# Editing an antibody Fv against the translation repressor RelE

The target is the bacterial translation repressor RelE.

Target sequence: MKTAWTLEARIDRSEIYTRIEDDDPVAALNMDELFEKRAADLIKHSMLGRAGRVSGTRELVVHPNYILIYDIAGDTIRILRVLHAAQHWPSKKH

Starting Fv, numbered sequentially along each chain: VH: EVQLVESGGGLVQPGGSLRLSCAASGYTSSYYQIHWVRQAPGKGLEWIGGILARFGVAIFSPKFKGRFTISADTSKNTAYLQMNSLRAEDTAVYYCARKENGRKLDYWGQGTLVTVSS VL: DIQMTQSPSSLSASVGDRVTITCRASSSISSRYLHWYQQKPGKAPKLLIYSASSLQSGVPSRFSGSRSGTDFTLTISSLQPEDFATYYCQQSYSPRTFGQGTKVEIK

Co-folded model of the target and the binder:
Amino acid sequence: MKTAWTLEARIDRSEIYTRIEDDDPVAALNMDELFEKRAADLIKHSMLGRAGRVSGTRELVVHPNYILIYDIAGDTIRILRVLHAAQHWPSKKH
Amino acid sequence: EVQLVESGGGLVQPGGSLRLSCAASGYTSSYYQIHWVRQAPGKGLEWIGGILARFGVAIFSPKFKGRFTISADTSKNTAYLQMNSLRAEDTAVYYCARKENGRKLDYWGQGTLVTVSS
Amino acid sequence: DIQMTQSPSSLSASVGDRVTITCRASSSISSRYLHWYQQKPGKAPKLLIYSASSLQSGVPSRFSGSRSGTDFTLTISSLQPEDFATYYCQQSYSPRTFGQGTKVEIK
Repeated sequence: MKTAWTLEARIDRSEIYTRIEDDDPVAALNMDELFEKRAADLIKHSMLGRAGRVSGTRELVVHPNYILIYDIAGDTIRILRVLHAAQHWPSKKH
Repeated sequence: EVQLVESGGGLVQPGGSLRLSCAASGYTSSYYQIHWVRQAPGKGLEWIGGILARFGVAIFSPKFKGRFTISADTSKNTAYLQMNSLRAEDTAVYYCARKENGRKLDYWGQGTLVTVSS
Repeated sequence: DIQMTQSPSSLSASVGDRVTITCRASSSISSRYLHWYQQKPGKAPKLLIYSASSLQSGVPSRFSGSRSGTDFTLTISSLQPEDFATYYCQQSYSPRTFGQGTKVEIK
């Protein structure tokens, strides 16, 4: 098992890092390292997250304010999004 | 200490392409950003864009989006500015700059000159 | 986009003078997003002041920054020979923009 971050998830990480860094650079670094660590936990425990709100996805609460949205494709755990826990996802309208 | 060295500047004809490199050295956090800033002869500073190297996510001034792309190779501590469809008004010294904490650009290279002329 | 307008575009001053340079933002921004750079001819810019008023490491205390509304000010309390340069403000909110520069020349 290995992990991969989609472009959308990497954009999410970038935006979260930048927003936190404005107020606290150490907290920004620690939060993103937490995302990496919790994603890595899925290598040995791929079912650790709950069944997601979108079919075929799973959701891992990694911090009171943040969740990882992921799926499992073959031997790869794909991190699809990093969302604030109160955030609407998926976005409205197709 | 952090040092940045730009390279790849030179003379190019209008419509041509050029790739600039920004090699970083020194002890650095993996969460740094590399930004590109240019300065036409006798003119002020103009921000082109930047990249958060760890995530491979680039941002651009709206003026340059489409003609210029920014990439990074973290294994080489190098960022790149790919410039396409070059015009005479793109003649400038091109600086790379590094952001580490906050949004300030605290480290700058010495620049590389790009001349677009027939 | 937020425009930064510097004034004056140039000035002449003597060693020991107090020098004031103003940068006006076209709309309100947090002080954390305003920075000042010094550039000498043929050299790269150098960060002086970040977040409107914080002094970068190694920058002499004669440099200071302040704010009133959308006006940001760089002050050199007693101009030294090495301070003759061009000064730029930058806002870093999004997208990043520089002021047009202020050239400080010896009288």

All structures and binding effects described here come from computation rather than measurement.

## Round 1: heavy-chain K99R + light-chain R32T

Versus the starting design, the initial baseline, heavy-chain K99R + light-chain R32T is predicted to bind worse. Heavy-chain Arg99 preserves the lysine's salt bridge to target Glu21. Light-chain Thr32, however, loses the arginine's salt bridge to target Asp23 and its hydrogen bond to the Asp22 backbone, which is the likelier cost.

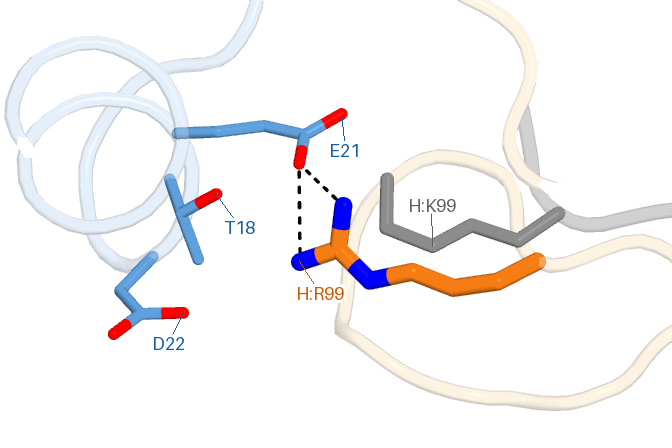
Heavy-chain K99R beside target Thr18, Glu21 and Asp22, with the old side chain gray, the new one orange and target residues blue. These views use one predicted model apiece and draw its polar contacts as dashes; the text goes by what most predictions agree on, which may be fewer bonds.

## Round 2: heavy-chain F55Q + V57S

Once heavy-chain F55Q + V57S is in the sequence, predicted affinity is far lower. In the baseline's CDR-H2, Phe55 lies against target Arg13, Ser14, Tyr17 and Asp32, while Val57 covers target Arg10, Ile11 and Ser14. The variant cannot be placed reliably, plausibly because polar side chains replace this hydrophobic surface.

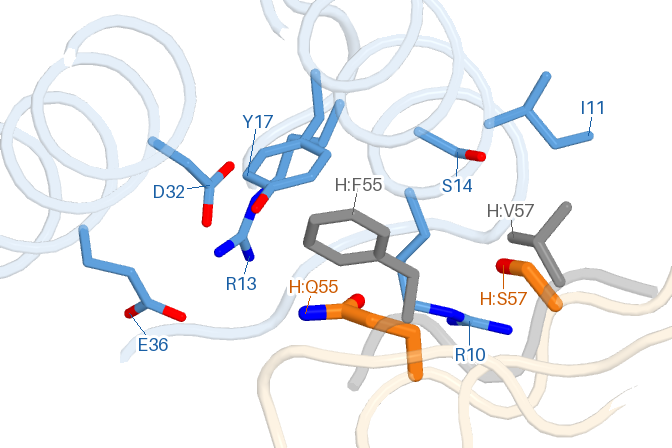
Heavy-chain F55Q + V57S, overlaid on the baseline pose, near target Arg10, Ile11, Arg13, Ser14 and Tyr17.

## Round 3: heavy-chain Y31F + V57F + light-chain S94G

Here heavy-chain Y31F + V57F + light-chain S94G is examined, and modelled binding is greatly diminished. Heavy-chain Tyr31 loses the hydroxyl that can hydrogen-bond to target Asp32, and Phe57 may crowd the helix where valine fits. Light-chain Ser94 has no stable contact to lose. With no dependable pose, the cause remains open.

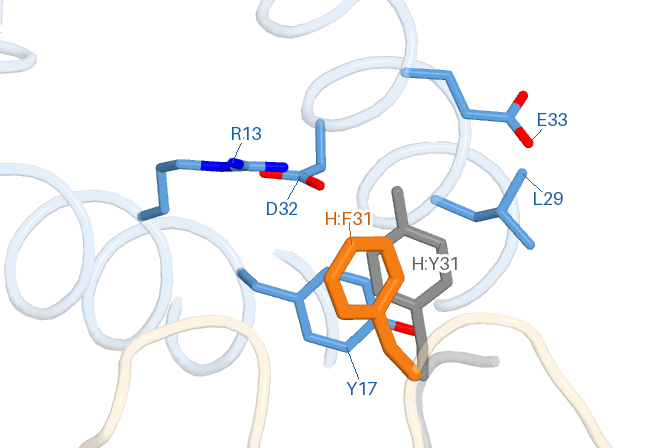
Heavy-chain Y31F, superimposed on the baseline pose, with target Tyr17, Leu29 and Asp32.

## Round 4: light-chain R32Y + Y33L

With light-chain R32Y + Y33L, predicted binding goes down sharply. The new Tyr32 rests on target Asp22 but gives up the salt bridge to target Asp23. Leu33 retains neither the tyrosine's packing nor its hydrogen bond with target Asp22. This acidic patch appears to need charged or hydrogen-bonding partners in CDR-L1.

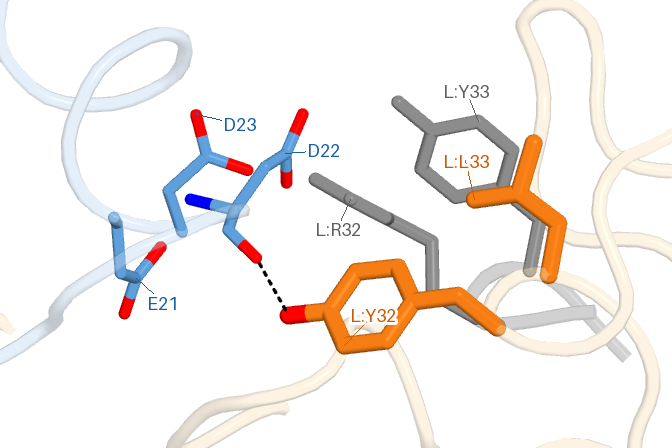
Light-chain R32Y + Y33L facing target Glu21, Asp22 and Asp23.

## Round 5: heavy-chain Y31F + G56D + A58T

Versus the baseline, heavy-chain Y31F + G56D + A58T is predicted to bind better, and it becomes the new baseline. Phe31 keeps the ring against target Tyr17, Leu29 and Asp32, so the lost hydrogen bond seems dispensable. Heavy-chain Asp56 only grazes target Arg10, although its charge is complementary, and Thr58 makes no lasting contact. The contacts do not clearly explain the gain.

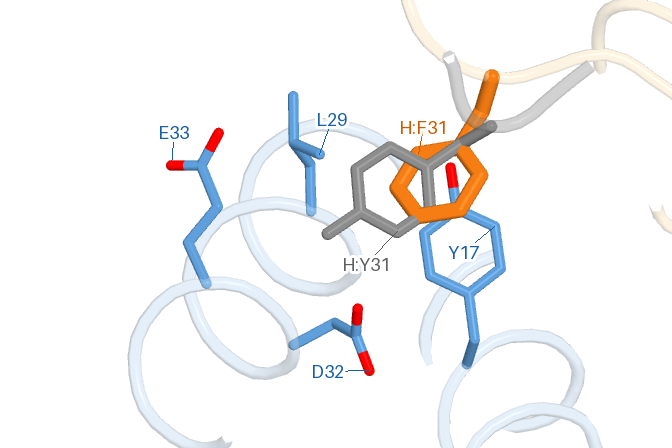
Heavy-chain Y31F among target Tyr17, Leu29, Asp32 and Glu33.

## Round 6: heavy-chain R54K + R103H + light-chain R32E

Once heavy-chain R54K + R103H + light-chain R32E is introduced, expected affinity is much lower. The baseline's arginines all form salt bridges: heavy-chain Arg54 with target Asp32 and Glu36, heavy-chain Arg103 with target Asp22, and light-chain Arg32 with target Asp23. No credible pose emerges. A mostly neutral histidine and a glutamate are probably poor partners for the target's adjacent aspartates.

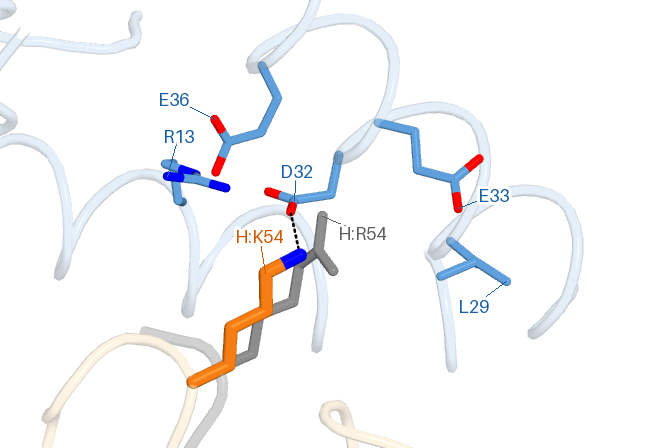
Heavy-chain R54K near target Arg13, Asp32 and Glu36.

## Round 7: heavy-chain L52F + A53P

Here heavy-chain L52F + A53P is examined. Predicted binding is enhanced, and both edits join the baseline. Where Leu52 merely brushes target Ser14 and Thr18, the larger Phe52 packs against target Tyr17. Pro53 makes no steady contact but may stiffen CDR-H2, so the credit cannot be divided. Heavy-chain Gly102 also gains a backbone hydrogen bond to target Glu21, while heavy-chain Arg54 loses its bridge to target Glu36.

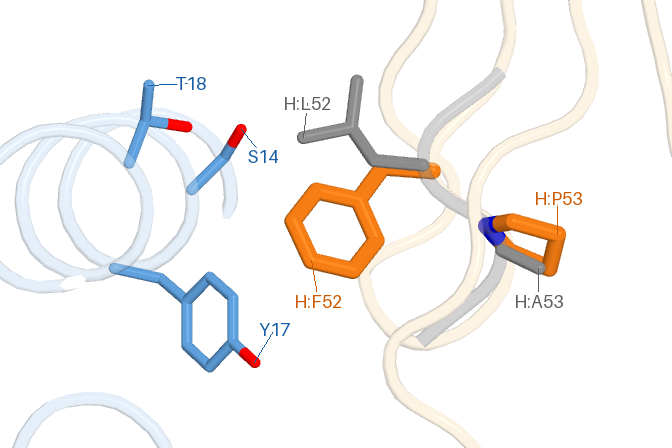
Heavy-chain L52F + A53P alongside target Ser14, Tyr17 and Thr18.

## Round 8: heavy-chain R54K + R103P

For heavy-chain R54K + R103P, computed binding goes down. Lys54 loses the salt bridge to target Asp32 while remaining near the like-charged target Arg13. Pro103 touches target Asp22 without pairing with its charge, and light-chain Tyr33 stops hydrogen-bonding to that aspartate. New contacts, including a bridge from heavy-chain Lys99 to target Asp22, apparently fail to compensate.

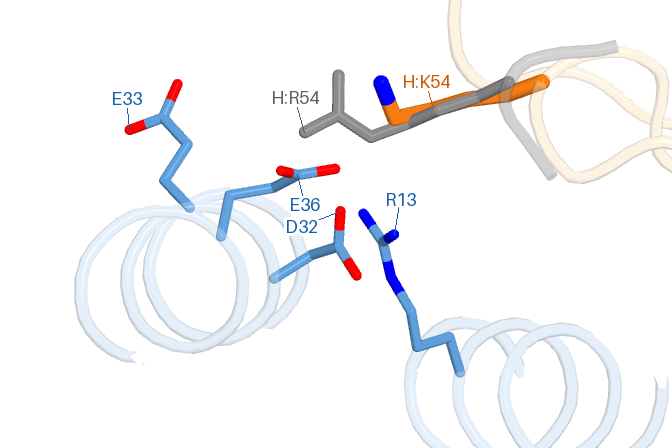
Heavy-chain R54K with target Arg13, Asp32, Glu33 and Glu36.

## Round 9: heavy-chain D56G + N101L

Versus the baseline, heavy-chain D56G + N101L is predicted to bind about equally well and is not adopted. Gly56, like the aspartate, just skims target Arg10. Leu101 sits more fully on target Glu21 and Pro25 than the asparagine does. Either both edits matter little or their effects cancel.

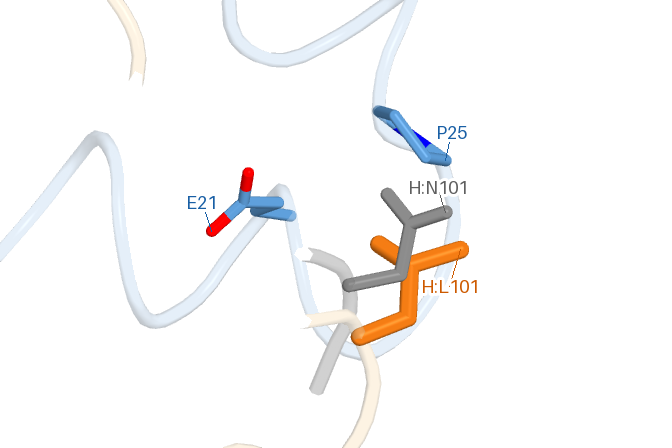
Heavy-chain N101L beside target Glu21 and Pro25, with the old binder overlaid on the new pose.

## Round 10: heavy-chain F55E + E100Y + G102H

Once heavy-chain F55E + E100Y + G102H is in place, predicted affinity is far lower, and the pose is uncertain. Glu55 replaces the ring with a negative charge near target Asp32, a likely penalty. In the baseline's CDR-H3, Glu100 only brushes target Glu21, whereas Gly102 binds it through the backbone and may have little room for histidine.

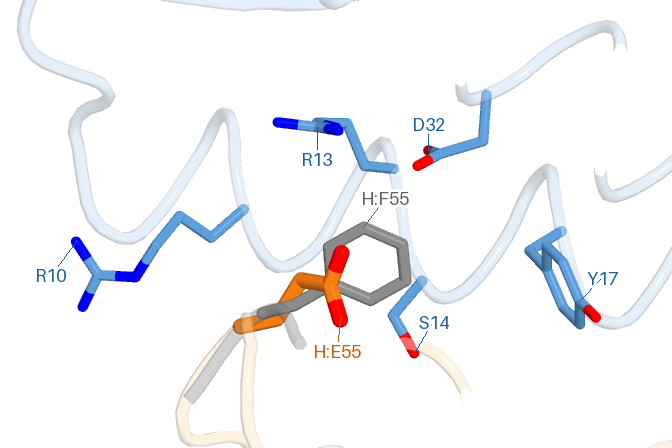
Heavy-chain F55E near target Arg13, Ser14, Tyr17 and Asp32.

## Round 11: heavy-chain F55D + light-chain Y33G

Here heavy-chain F55D + light-chain Y33G is examined, and expected binding is severely diminished. The edits remove the heavy-chain ring beside target Tyr17 and the light-chain ring that hydrogen-bonds to target Asp22. Weakening both regions together may be why no trustworthy pose is found.

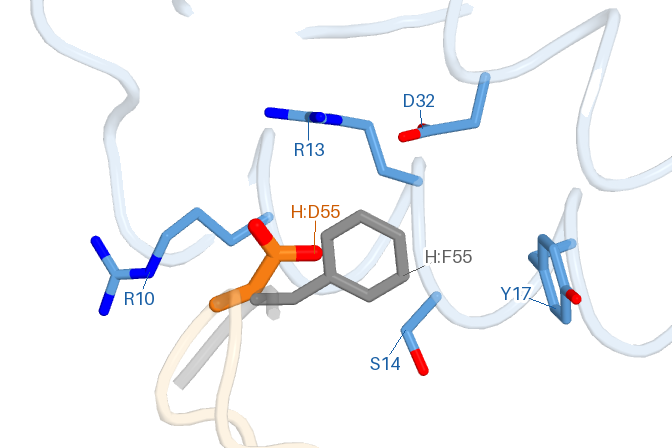
Heavy-chain F55D, placed on the baseline pose, with target Arg13, Ser14, Tyr17 and Asp32.

## Round 12: heavy-chain F52Q + R54Y + light-chain R32Y

With heavy-chain F52Q + R54Y + light-chain R32Y, modelled binding drops steeply. Heavy-chain Gln52 no longer packs on target Tyr17, and Tyr54 cannot form the salt bridge to target Asp32. Light-chain Tyr32 hydrogen-bonds to target Asp22, but the bridge to target Asp23 disappears and light-chain Tyr33 disengages. The new hydrogen bonding seems a poor exchange for these losses.

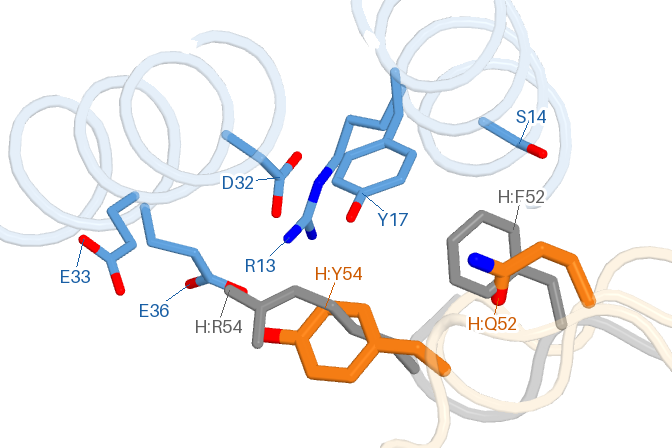
Heavy-chain R54Y + F52Q near target Arg13, Ser14, Tyr17 and Asp32.

## Round 13: heavy-chain F31W + R103M + light-chain R32P

Versus the baseline, heavy-chain F31W + R103M + light-chain R32P is predicted to bind far worse. Heavy-chain Trp31 retains packing on target Leu29 but not on Tyr17 or Asp32, suggesting that the larger ring fits less well. Heavy-chain Met103 and light-chain Pro32, both uncharged, forfeit the salt bridges to target Asp22 and Asp23.

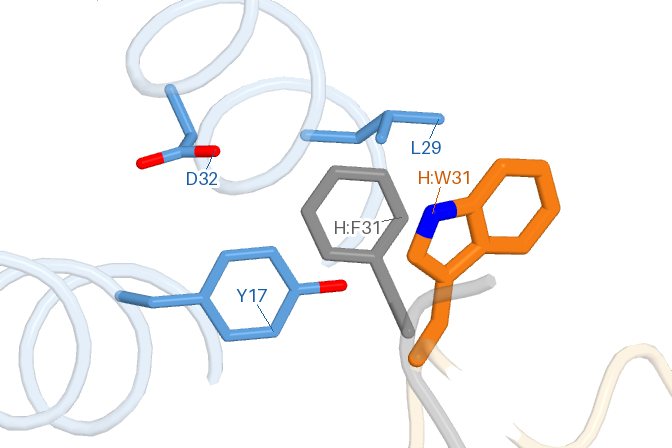
Heavy-chain F31W beside target Tyr17, Leu29 and Asp32.

## Round 14: heavy-chain N101F + R103S

Once heavy-chain N101F + R103S is in the sequence, computed affinity is lower. Phe101 lies against target Glu21 and Pro25, much as leucine does in round 9. Ser103 is short and neutral and scarcely reaches target Asp22. Losing that salt bridge, along with the bond from heavy-chain Gly102 to target Glu21, probably outweighs the added packing.

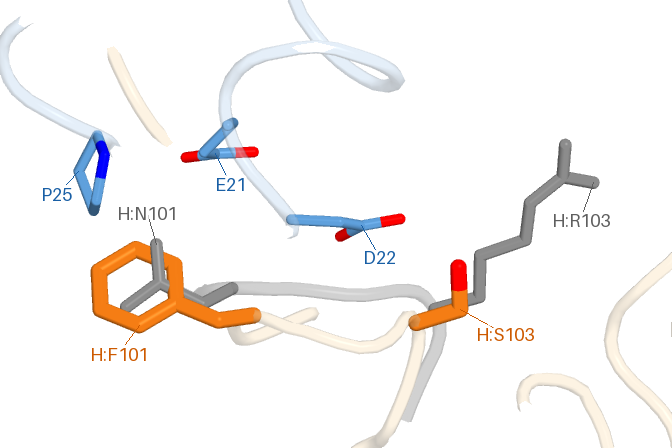
Heavy-chain N101F + R103S with target Glu21, Asp22 and Pro25, the old binder superimposed on the new pose.

## Round 15: heavy-chain F52I + F55W

Here heavy-chain F52I + F55W is examined. Predicted binding is greatly diminished, even though Trp55 reproduces the phenylalanine's contacts. Ile52 loses the packing on target Tyr17, and heavy-chain Gly102 again releases target Glu21. The contacts point toward heavy-chain position 52, but a cost from the bulkier tryptophan cannot be excluded.

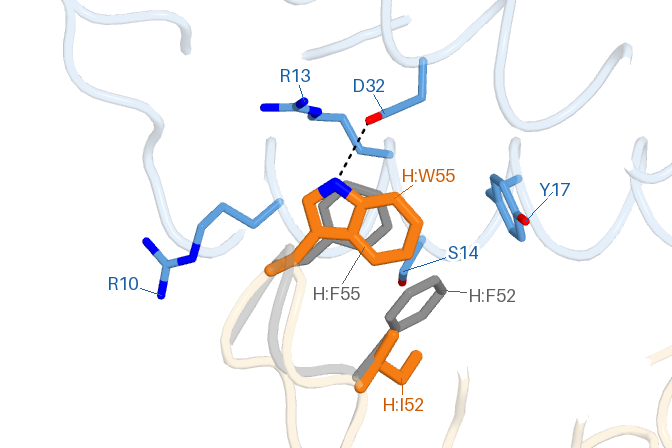
Heavy-chain F55W + F52I against target Arg13, Ser14, Tyr17 and Asp32.

## Round 16: heavy-chain F55N + V57I + R103F

For heavy-chain F55N + V57I + R103F, expected binding falls a long way, and the variant has no reliable placement. Asn55 removes the ring from the target helix, and Phe103 removes the charge paired with target Asp22. Either could mask any effect of the conservative Ile57.

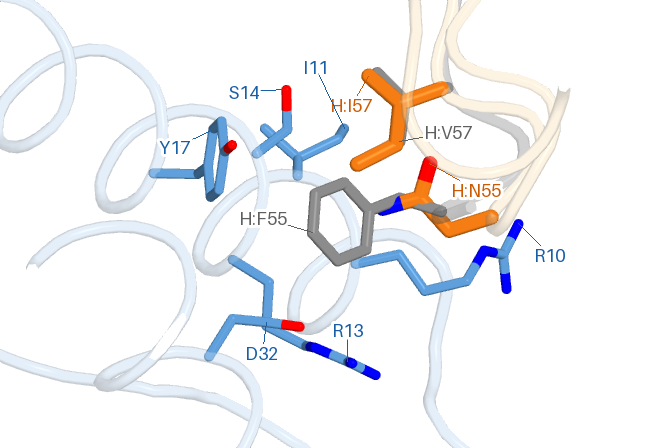
Heavy-chain F55N + V57I, overlaid on the baseline pose, near target Arg10, Ile11, Ser14 and Tyr17.

## Round 17: heavy-chain F55L + V57P + G102D

Versus the baseline, heavy-chain F55L + V57P + G102D is predicted to bind much worse. Leu55 keeps the backbone hydrogen bond to target Arg10 and the packing on Arg13 and Ser14, but falls short of Tyr17 and Asp32. Pro57 covers only target Ile11. Asp102 loses the backbone bond to target Glu21 and brings a like charge toward target Asp22. Reduced packing and repulsion may both contribute.

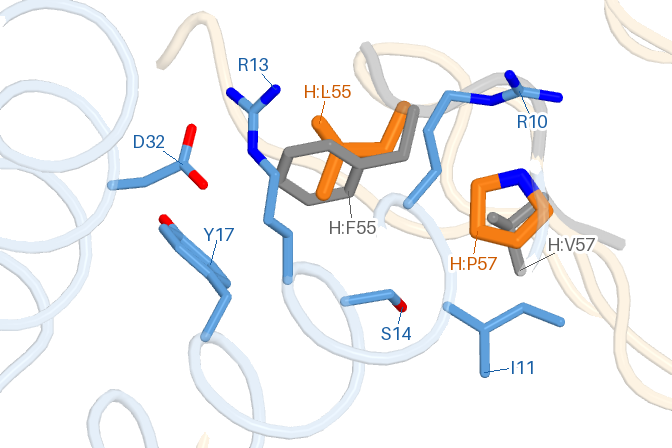
Heavy-chain F55L + V57P along target Arg10, Ile11, Arg13, Ser14 and Tyr17.

## Round 18: heavy-chain Q33E + R54K + E100Y

Once heavy-chain Q33E + R54K + E100Y is introduced, predicted affinity is higher, and this variant becomes the baseline. The edited side chains explain little: Glu33 and Tyr100 only graze target Thr18 and Glu21, as their predecessors do, and Lys54 loses the bridge to target Asp32. Heavy-chain Asn101, however, gains a backbone hydrogen bond to target Glu21 and packing on target Pro25. Removing the negative Glu100 may help CDR-H3 settle on this acidic surface, though no variant isolates that edit. R54K and E100Y both occur in earlier losing variants, so those failures do not rule out their individual edits.

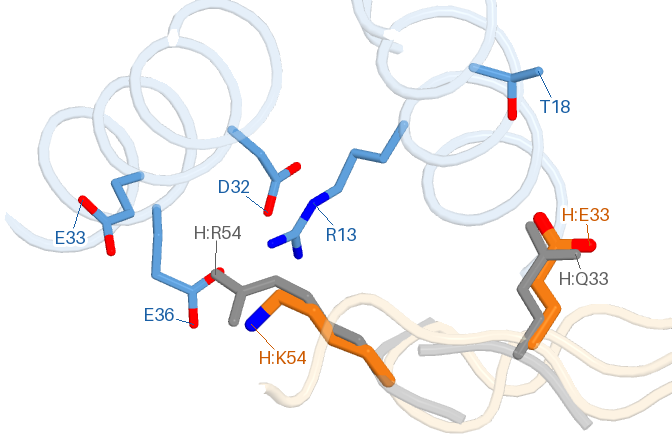
Heavy-chain R54K + Q33E near target Arg13, Thr18, Asp32 and Glu36.

## The final design

The round 18 variant is the best overall, carrying heavy-chain Y31F + Q33E + L52F + A53P + R54K + G56D + A58T + E100Y with an unchanged light chain. It is predicted to bind far better than the starting design, and its interface is modelled with confidence.

Final sequence: VH: EVQLVESGGGLVQPGGSLRLSCAASGYTSSFYEIHWVRQAPGKGLEWIGGIFPKFDVTIFSPKFKGRFTISADTSKNTAYLQMNSLRAEDTAVYYCARKYNGRKLDYWGQGTLVTVSS VL: DIQMTQSPSSLSASVGDRVTITCRASSSISSRYLHWYQQKPGKAPKLLIYSASSLQSGVPSRFSGSRSGTDFTLTISSLQPEDFATYYCQQSYSPRTFGQGTKVEIK

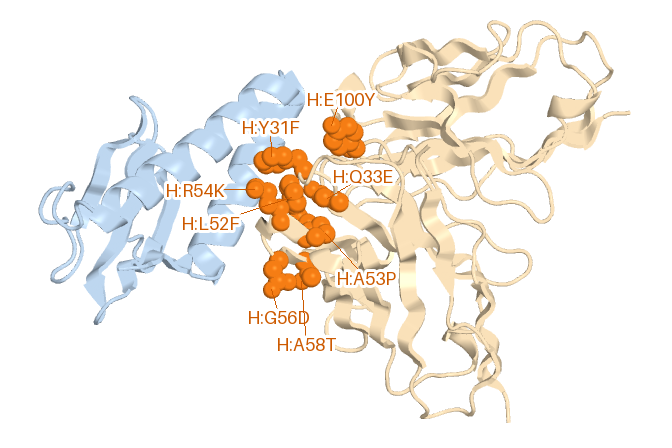
The final complex, with the target pale blue, the binder pale orange and side chains that differ from the start as orange spheres.

## What RelE wants from a binder

The predictions favor hydrophobic cover on the target's helical face. Heavy-chain Phe31 meets target Tyr17, Leu29 and Asp32, and heavy-chain Phe52 adds a ring against Tyr17. Heavy-chain Phe55 lies across target Arg13, Ser14 and Asp32, with heavy-chain Val57 on target Arg10 and Ile11. Every variant replacing Phe52, Phe55 or Val57 fares far worse, although always with other edits present.

At the acidic patch, the predictions favor positive charges and hydrogen-bond donors. Heavy-chain Lys99 pairs with target Glu21, heavy-chain Arg103 with target Asp22, and light-chain Arg32 with target Asp23. Light-chain Tyr33 hydrogen-bonds to target Asp22, and the backbone of heavy-chain Asn101 and Gly102 engages target Glu21. By comparison, the heavy-chain Tyr31 hydroxyl and Arg54 salt bridges appear expendable.

The modelled results argue against polar or acidic residues at heavy-chain position 55, neutral or acidic replacements for the arginines facing target Asp22 and Asp23, and loss of light-chain Tyr33. They also give no support to enlarging heavy-chain Phe31 or Phe55 to tryptophan, or to adding a side chain at heavy-chain Gly102.